# Design review: a minibinder for an N-acetylmuramoyl-L-alanine amidase

The target was an N-acetylmuramoyl-L-alanine amidase from Pseudomonadota, a type of enzyme that cleaves bacterial cell-wall peptidoglycan. The site comprised one helix and the neighbouring strands and loops.

Target sequence: MKKRTQTKRIVVHCSATKAHQTHVDAALIRDWHVNDNGWSDIGYNAVILRDGTIEMGRQEGAAGAHARGYNHDSFAICLVGGMAIDGSAENNFTKDQFESAELYIRGLLHWYQGAEVIGHRDLPGVTKQCPCFDVQPWWSELNEMA

Starting 92-residue binder: QKKKKEKDKDKIEIIFFELQIKVLNEFLDKKKKFKKEIKLSDEQIKELREIITEIYYEFLDEFKKMGLEDYIEEWSKRFNGLFDKILKVLFN

A model of the two together, with the target as the first chain:
């Protein structure tokens, strides 16, 4: 398994699942990625469930499989959700998920000092709506609250 | 010597991420169980302190097992800071 050479970015993804699909967790996503897509492991380094529970994904230090050209220097966090009932992109994440994401990212930044916090769709060349909300304004607002 | 520091950094990274997830999940679980409280009682604060103390001793034990005793002081300070942040964000 490839090792991350440096962590320059924390990239926030979504699972593109509906709000009522509360059973989606790291094990189910791993099953999709390994058994349906033929990957060696889950593509994300961590998964944040609908109730805010944080689960380990791909082995620590290992490069993810979530953003071509950026896996070797990015840490990937997946928030379960992001799809409306009609299949369109929707910011439908829970308060617990946003609280967990904030705390987890702050801990990651303690380790990966200077890393940029962005969404999947903020990467150059990405046309997908993932993670279905604006990560950088969200993160900036949290850091400006005094 | 440079090779040793890189191996120590890898070991610390493993411990830190596992510990971080454990702490956050334990406190999220307690938040759900305390959901009817407007303000934490002294007993609820004591319960949270007991949980963090147990996890702190696991942290110390892991550092000792992996030969990382020289890093204990630095990382104990970071661990204590985490508790304060978790209380603020989860239990305002």
């Amino acid at each position: 398994m490839k090792k991350r050479t440096q962590t320059k970015r924390i990239v926030v993804h979504c699972s593109a699942t509906k709000a009522h699909q509360t059973h989606v967790d790291a094990a189910l996503i791993r099953d999709w990625h390994v058994n349906d897509n033929g990957w060696s492991d889950i593509g994300y380094n961590a998964v944040i469930l609908r109730d805010g529970t944080i689960e380990m994904g791909r082995q620590e230090g290992a490069a993810g499989a979530h953003a071509r050209g950026y896996n070797h220097d990015s840490f990937a966090i997946c928030l379960v959700g992001g799809m409306a009932i009609d299949g369109s992109a929707e910011n439908n994440f829970t308060k617990d998920q946003f609280e967990s994401a904030e705390l987890y990212i702050r801990g990651l930044l303690h380790w990966y000092q200077g890393a940029e916090v962005i969404g999947h769709r903020d990467l150059p060349g990405v046309t997908k709506q993932c993670p279905c909300f604006d990560v950088q304004p969200w993160w900036s607002e949290l850091n400006e609250m005094a | 010597q440079k090779k040793k520091k890189e191996k120590d950094k890898d070991k610390i990274e493993i411990i830190f991420f596992e510990l971080q997830i454990k702490v956050l999940n334990e406190f999220l679980d307690k938040k759900k169980k305390f959901k009817k409280e407007i303000k934490l009682s002294d007993e609820q604060i004591k319960e949270l302190r007991e949980i963090i103390t147990e996890i702190y001793y696991e942290f110390l034990d892991e550092f000792k097992k992996m030969g990382l005793e020289d890093y204990i002081e630095e990382w104990s300070k970071r661990f204590n800071g985490l508790f304060d942040k978790i209380l603020k964000v989860l239990f305002n």

All structures and outcomes here were computed, not measured, and real binding may differ.

The binder initially laid its first and third helices against a hydrophobic stretch of the target, including Ile54, Met56, Leu103, Tyr104 and Trp111, flanked by acidic residues. Each mutant was compared with the parent sequence, meaning the best design up to that point, and only improvements were carried forward.

## Lys32Arg

With Lys32Arg in the binder, predicted affinity rose. On helix 1, lysine had formed a salt bridge with target Asp51. Arginine instead paired with target Asp96 and Glu99 and hydrogen-bonded to Ser100, while binder Leu28 gained contact with target Glu99 and Leu103. The broad guanidinium group probably suited this cluster of acceptors, and the mutation was kept.

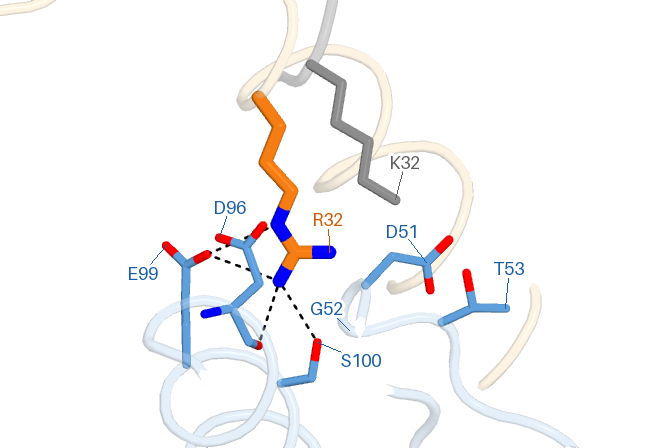
Lys32Arg, with the old side chain gray, the new one orange, and target residues including Asp51, Asp96 and Glu99 blue. Here and below, any dashes link polar atoms that lie close in one sampled model; the text goes by what most predictions agree on, which may be fewer bonds.

## Ile21Met

Modelled binding after Ile21Met deteriorated sharply. Isoleucine, midway along helix 1, had nestled against target Ile54, Met56 and Tyr104, whereas the mutant could not be placed reliably. This patch may need a compact, branched side chain.

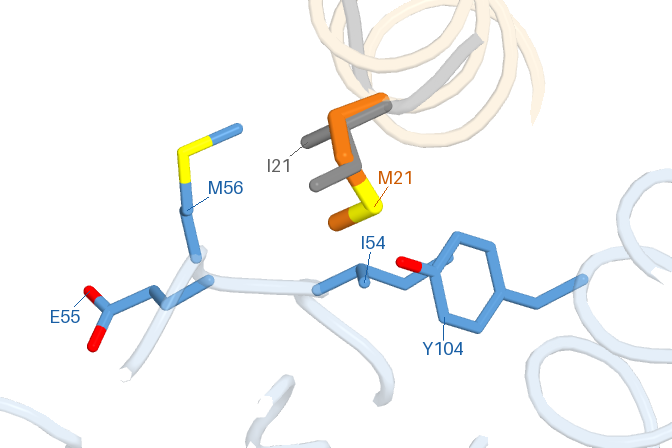
Ile21Met overlaid on the parent pose, beside target Ile54, Met56 and Tyr104.

## Glu18Val

Engineered into the parent sequence, Glu18Val greatly loosened predicted binding. Glutamate had rested against target Met56, and with valine no dependable complex emerged. Valine's shorter reach or lower helix propensity could have been responsible.

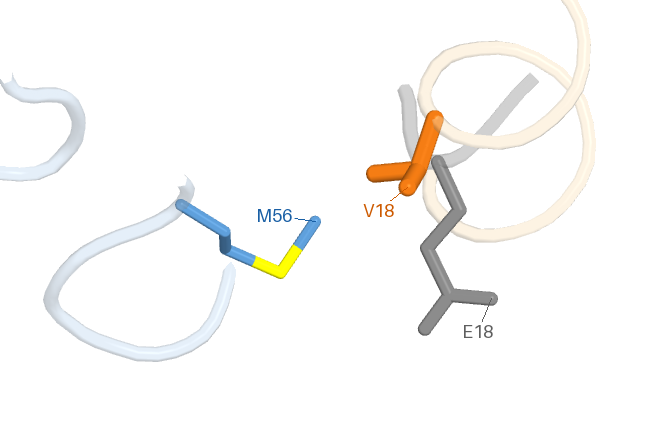
Glu18Val superimposed on the parent pose, beside target Met56.

## Gln20His and Asn25Met

When the binder carried Gln20His and Asn25Met, computed affinity fell steeply. The original helix 1 amides had hydrogen-bonded to the target backbone at Tyr104 and Ile54, respectively. The mutant's placement was uncertain, perhaps for want of those bonds, though neither mutation was tested alone.

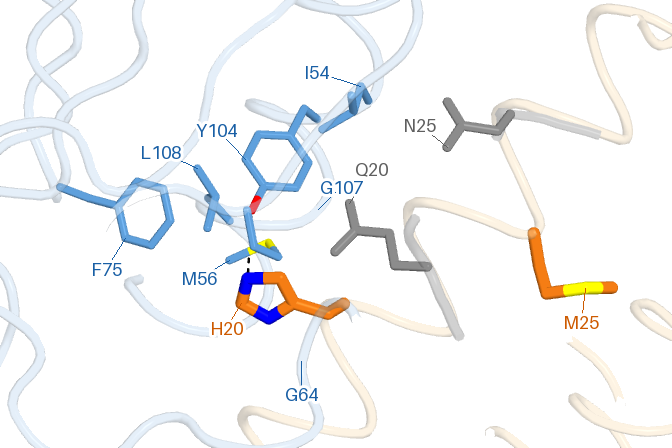
Gln20His and Asn25Met with target Ile54, Tyr104 and Gly107.

## Arg32Asn

Predicted binding after Arg32Asn worsened greatly, leaving no trustworthy arrangement of the two chains. Short, neutral asparagine presumably could not replace the salt bridges to target Asp96 and Glu99.

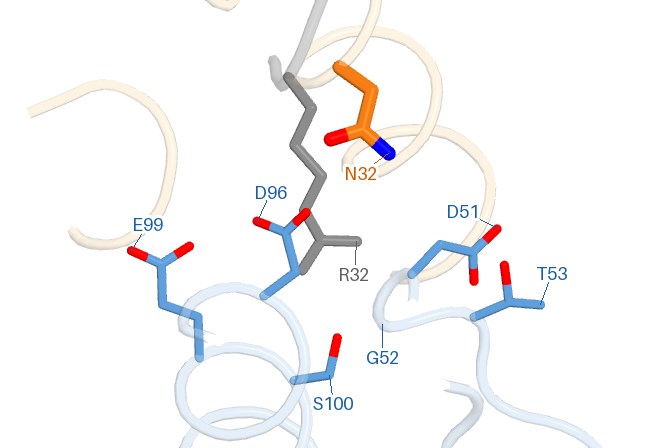
Arg32Asn with target Asp96, Glu99 and Ser100.

## Glu13Asp, Arg32Asn and Lys85Leu

Introduced together, Glu13Asp, Arg32Asn and Lys85Leu loosened modelled binding. Binder Asn32 found no stable partner, and nearby Leu28 lost its packing. Asp13 kept a hydrogen bond to target Trp111 but lost the one to Tyr112, while Leu85 on helix 3 reached target Arg106. The drop was smaller than with Arg32Asn alone, suggesting some compensation.

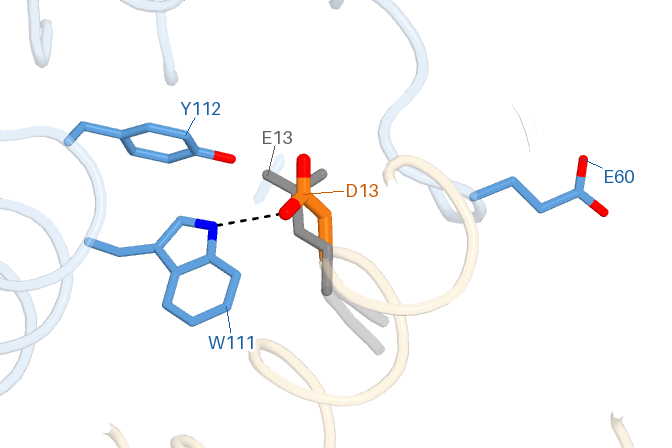
Glu13Asp with target Glu60, Trp111 and Tyr112.

## Phe16Arg

With Phe16Arg, expected affinity plunged. The helix 1 phenylalanine had leaned on target Trp111, and the mutant had no well-defined binding mode. A long, charged side chain may have been hard to accommodate there.

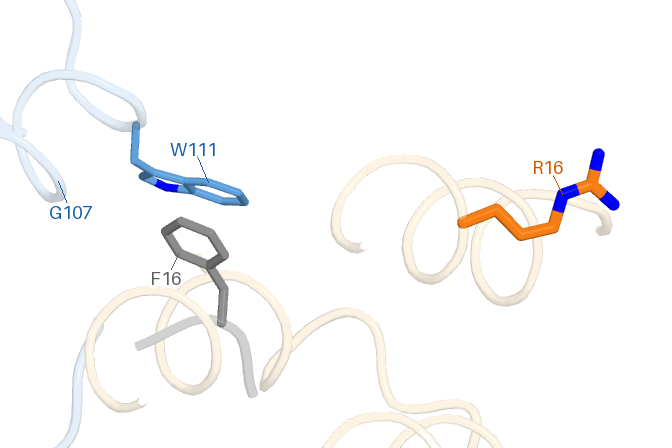
Phe16Arg overlaid on the parent pose, near target Gly107 and Trp111.

## Glu18Arg

Computed binding after Glu18Arg remained comparable. Arginine only grazed target Met56, and binder Phe17 lost contact with target Phe75. Since charge reversal was tolerated, the earlier valine penalty probably reflected shape or helix preference.

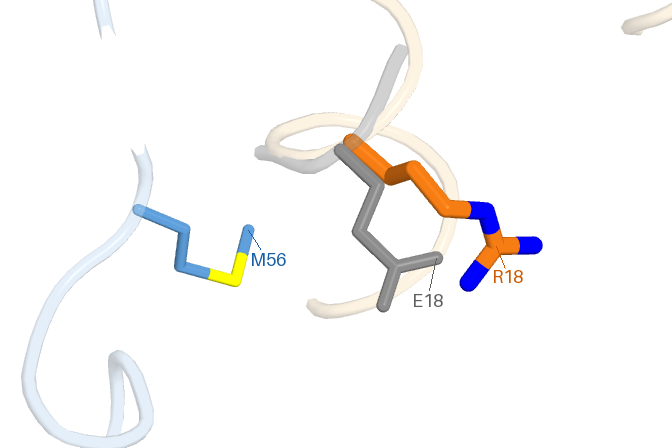
Glu18Arg beside target Met56.

## Ile14Leu

Placed in the parent sequence, Ile14Leu preserved predicted binding. Isoleucine had brushed the target loop at Gln59 and Glu60, and leucine skimmed only Gln59, so little seemed to be at stake.

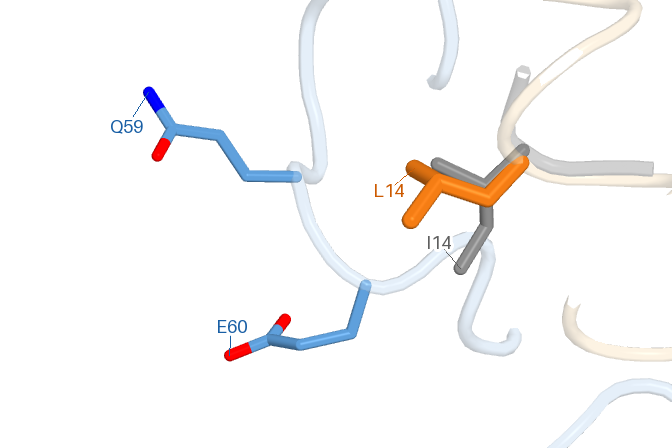
Ile14Leu near target Gln59 and Glu60.

## Phe17Asn

When the binder carried Phe17Asn, modelled affinity fell sharply. The ring had projected from helix 1 against target Glu60, Phe75, Leu108 and Tyr112. Asparagine gave no reliable complex, plausibly because it left that largely hydrophobic space unfilled.

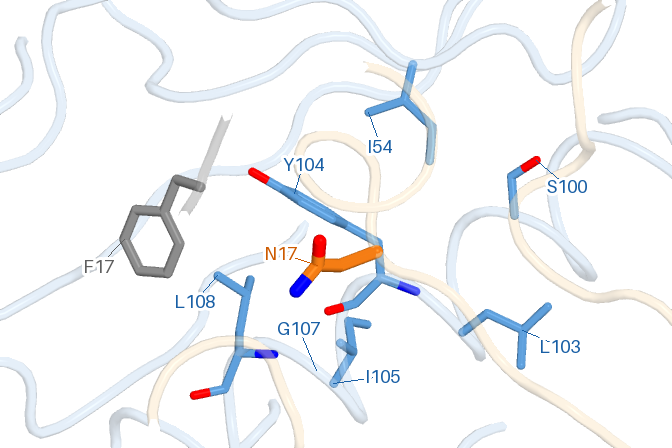
Phe17Asn laid onto the parent pose, with target Tyr104, Gly107 and Leu108.

## Leu82Ile

Predicted binding after Leu82Ile stayed about level. This helix 3 position exchanged a glancing contact with target Gly107 for packing against His110, with no evident benefit.

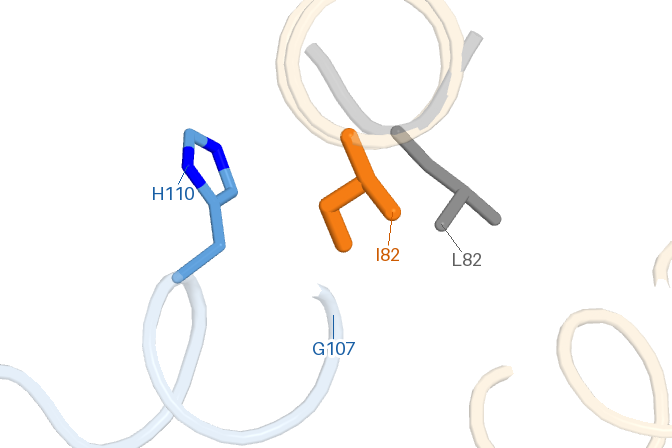
Leu82Ile with target Gly107 and His110.

## Phe17His and Leu82Phe

Engineered into the parent sequence, Phe17His and Leu82Phe tightened computed binding, and both were kept. His17 retained a ring against target Phe75 while adding hydrogen bonds to Glu60 and Tyr112. Phe82 settled onto target Gly107, where the absent side chain likely left room for a ring. Binder Gln20 also moved its hydrogen bond from the backbone of target Tyr104 to that of Leu108. Either mutation, or both, could explain the gain.

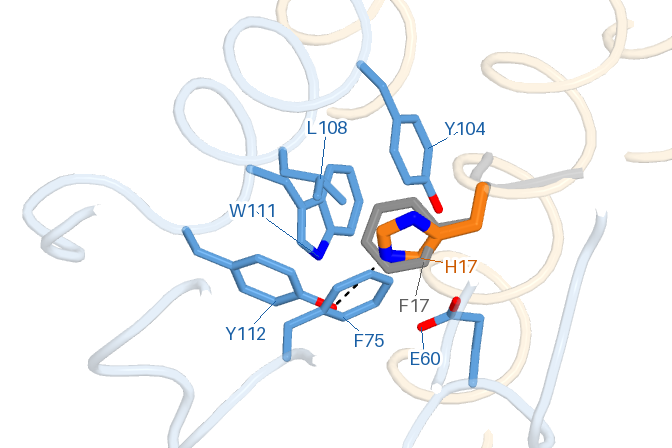
Phe17His with target Glu60, Phe75 and Tyr112.

## Glu13Arg, Ile14Asp and Phe16Asn

With Glu13Arg, Ile14Asp and Phe16Asn, predicted affinity held steady. Binder Glu13 had paired with target Arg4 while lying near the like-charged Glu60, and arginine reversed both relationships. Asp14 hydrogen-bonded to target Gln59, Asn16 scarcely reached target Trp111, and binder His17 shifted its hydrogen bond from target Tyr112 to Tyr104. Gains and losses may have cancelled.

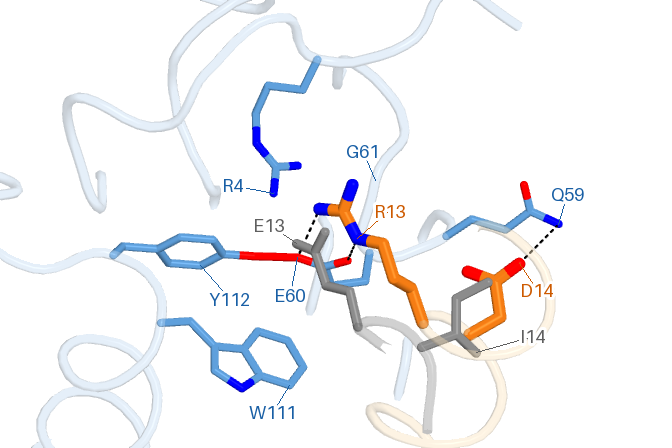
Glu13Arg and Ile14Asp with target Arg4, Gln59 and Glu60.

## Glu13Arg, Leu24Val and Lys85Ile

Modelled binding after Glu13Arg, Leu24Val and Lys85Ile improved, making this mutant the parent sequence. Arg13 only brushed target Glu60, and Val24 retained leucine's contacts with target Ile54, Leu103 and Tyr104. Ile85 lay against target Arg106 and His110, where lysine had made no lasting contact, and the backbone of binder Arg78 gained a hydrogen bond to that histidine. Closer engagement of helix 3 was a plausible cause, but no mutant isolated it.

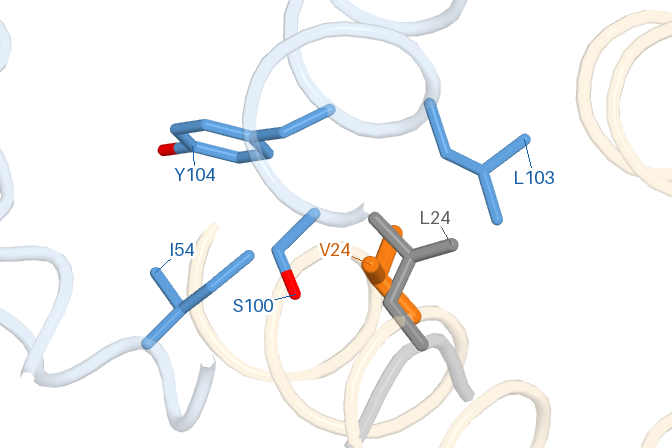
Leu24Val with target Ile54, Leu103 and Tyr104.

## Ile14Leu, Val24Ile and Phe82Ile

Introduced together, Ile14Leu, Val24Ile and Phe82Ile weakened predicted binding. Ile24 kept the same partners, but Leu14 lost target Gln59 and Ile82 lost target Gly107. Binder Arg78's backbone hydrogen bond also disappeared. These losses may have outweighed new packing by binder Arg13 and His17.

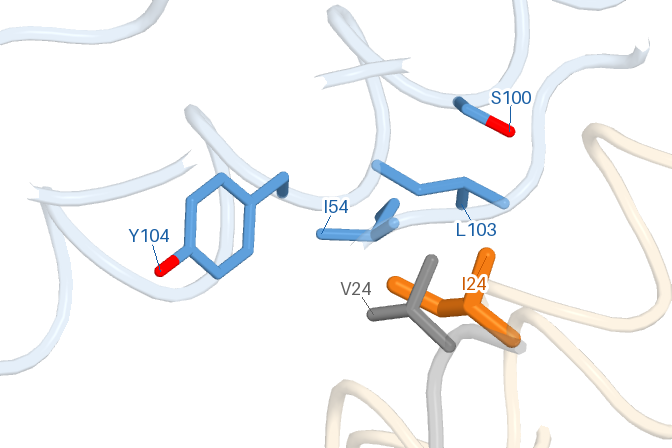
Val24Ile with target Ile54, Leu103 and Tyr104.

## Arg13Tyr and Asn92Gln

When the binder carried Arg13Tyr and Asn92Gln, expected affinity barely moved. Tyrosine met target Glu60 more fully than arginine had, without apparent reward, and neither amide engaged the target steadily from the binder's C-terminus.

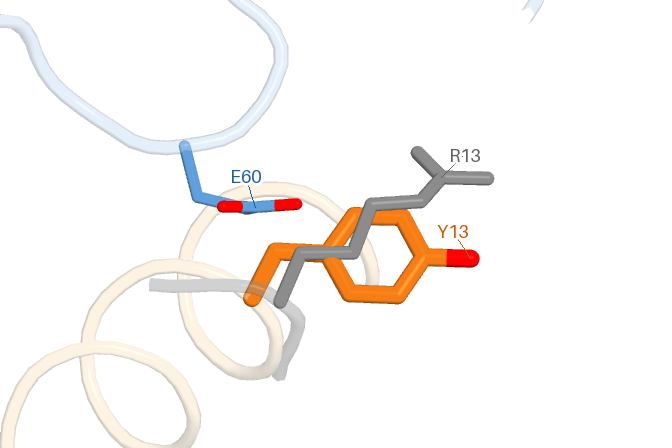
Arg13Tyr beside target Glu60.

## Ile21Phe, Gly81Thr and Ile86Val

Computed binding after Ile21Phe, Gly81Thr and Ile86Val deteriorated severely. Phe21 kept target Ile54 and Met56 but traded Tyr104 for Glu55. On helix 3, Thr81 met target His110 as Ile85 lost it, and Val86 stayed against target Leu103. A poor fit at position 21 would agree with the methionine result, although the other mutations could have contributed.

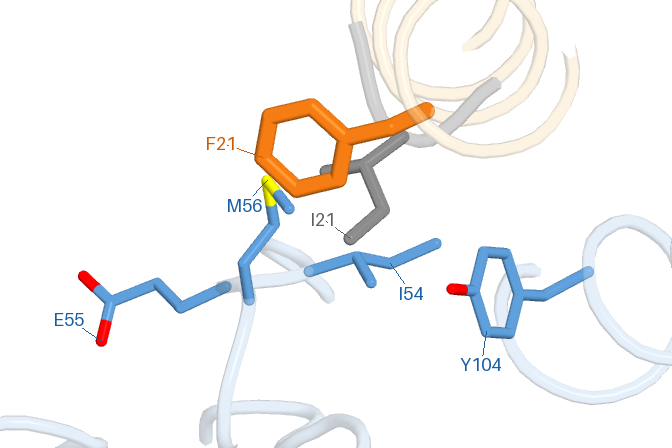
Ile21Phe with target Ile54, Glu55, Met56 and Tyr104.

## Phe16Asn

Engineered alone into the parent sequence, Phe16Asn tightened predicted binding and was kept. Asparagine still lay against target Trp111, while binder His17 and Arg78 gained hydrogen bonds to the target backbone at Asn45 and Trp111, respectively. A side chain smaller than phenylalanine or arginine may have let the helices settle. Its earlier appearance in a neutral combination suggested that the benefit depended on the surrounding sequence.

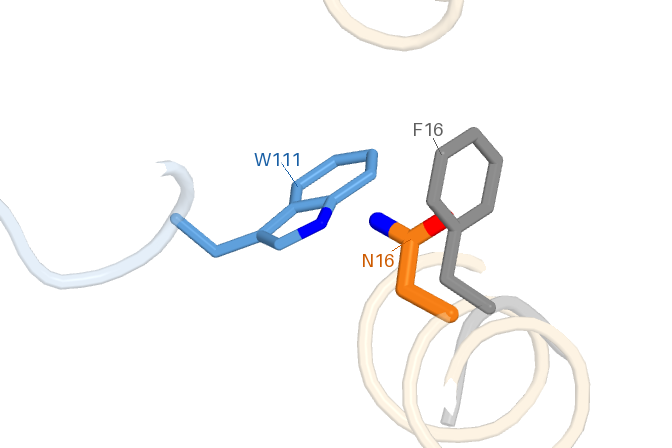
Phe16Asn beside target Trp111.

## The resulting design

The Phe16Asn mutant was the best overall, with a confidently modelled interface and far better predicted binding than the start. It also carried Glu13Arg, Phe17His, Leu24Val, Lys32Arg, Leu82Phe and Lys85Ile.

Final sequence: QKKKKEKDKDKIRIINHELQIKVVNEFLDKKRKFKKEIKLSDEQIKELREIITEIYYEFLDEFKKMGLEDYIEEWSKRFNGFFDIILKVLFN

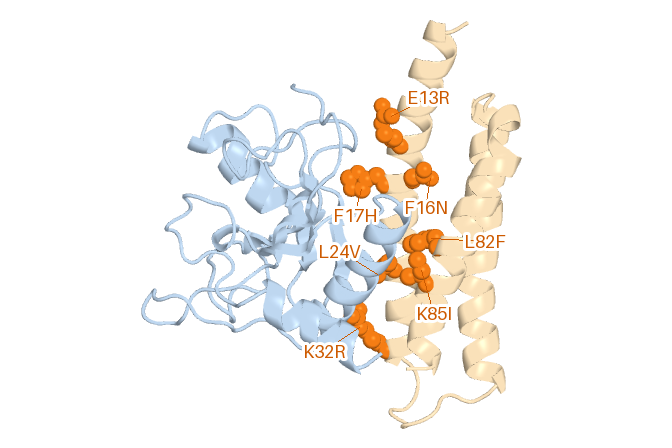
The final complex, with the target pale blue, the binder pale orange and the mutated side chains as orange spheres.

## What this target wants from a binder

The predictions favored a compact hydrophobic centre, with binder Ile21 against target Ile54, Met56 and Tyr104 and an aliphatic residue beside it at position 24. At one end they favored binder Arg32, facing target Asp96 and Glu99. At the other they favored a ring at binder position 17, near target Glu60 and Phe75, and a small amide at 16, beside target Trp111. Binder Gln20 and Asn25 appeared worth retaining, as did Phe82 and Ile85 along the target helix, though that evidence came from combined mutations.

Binder positions 13 and 14 were comparatively tolerant. The predictions argued against methionine, and probably phenylalanine, at binder position 21, as well as asparagine at 17 or 32, arginine at 16 and valine at 18.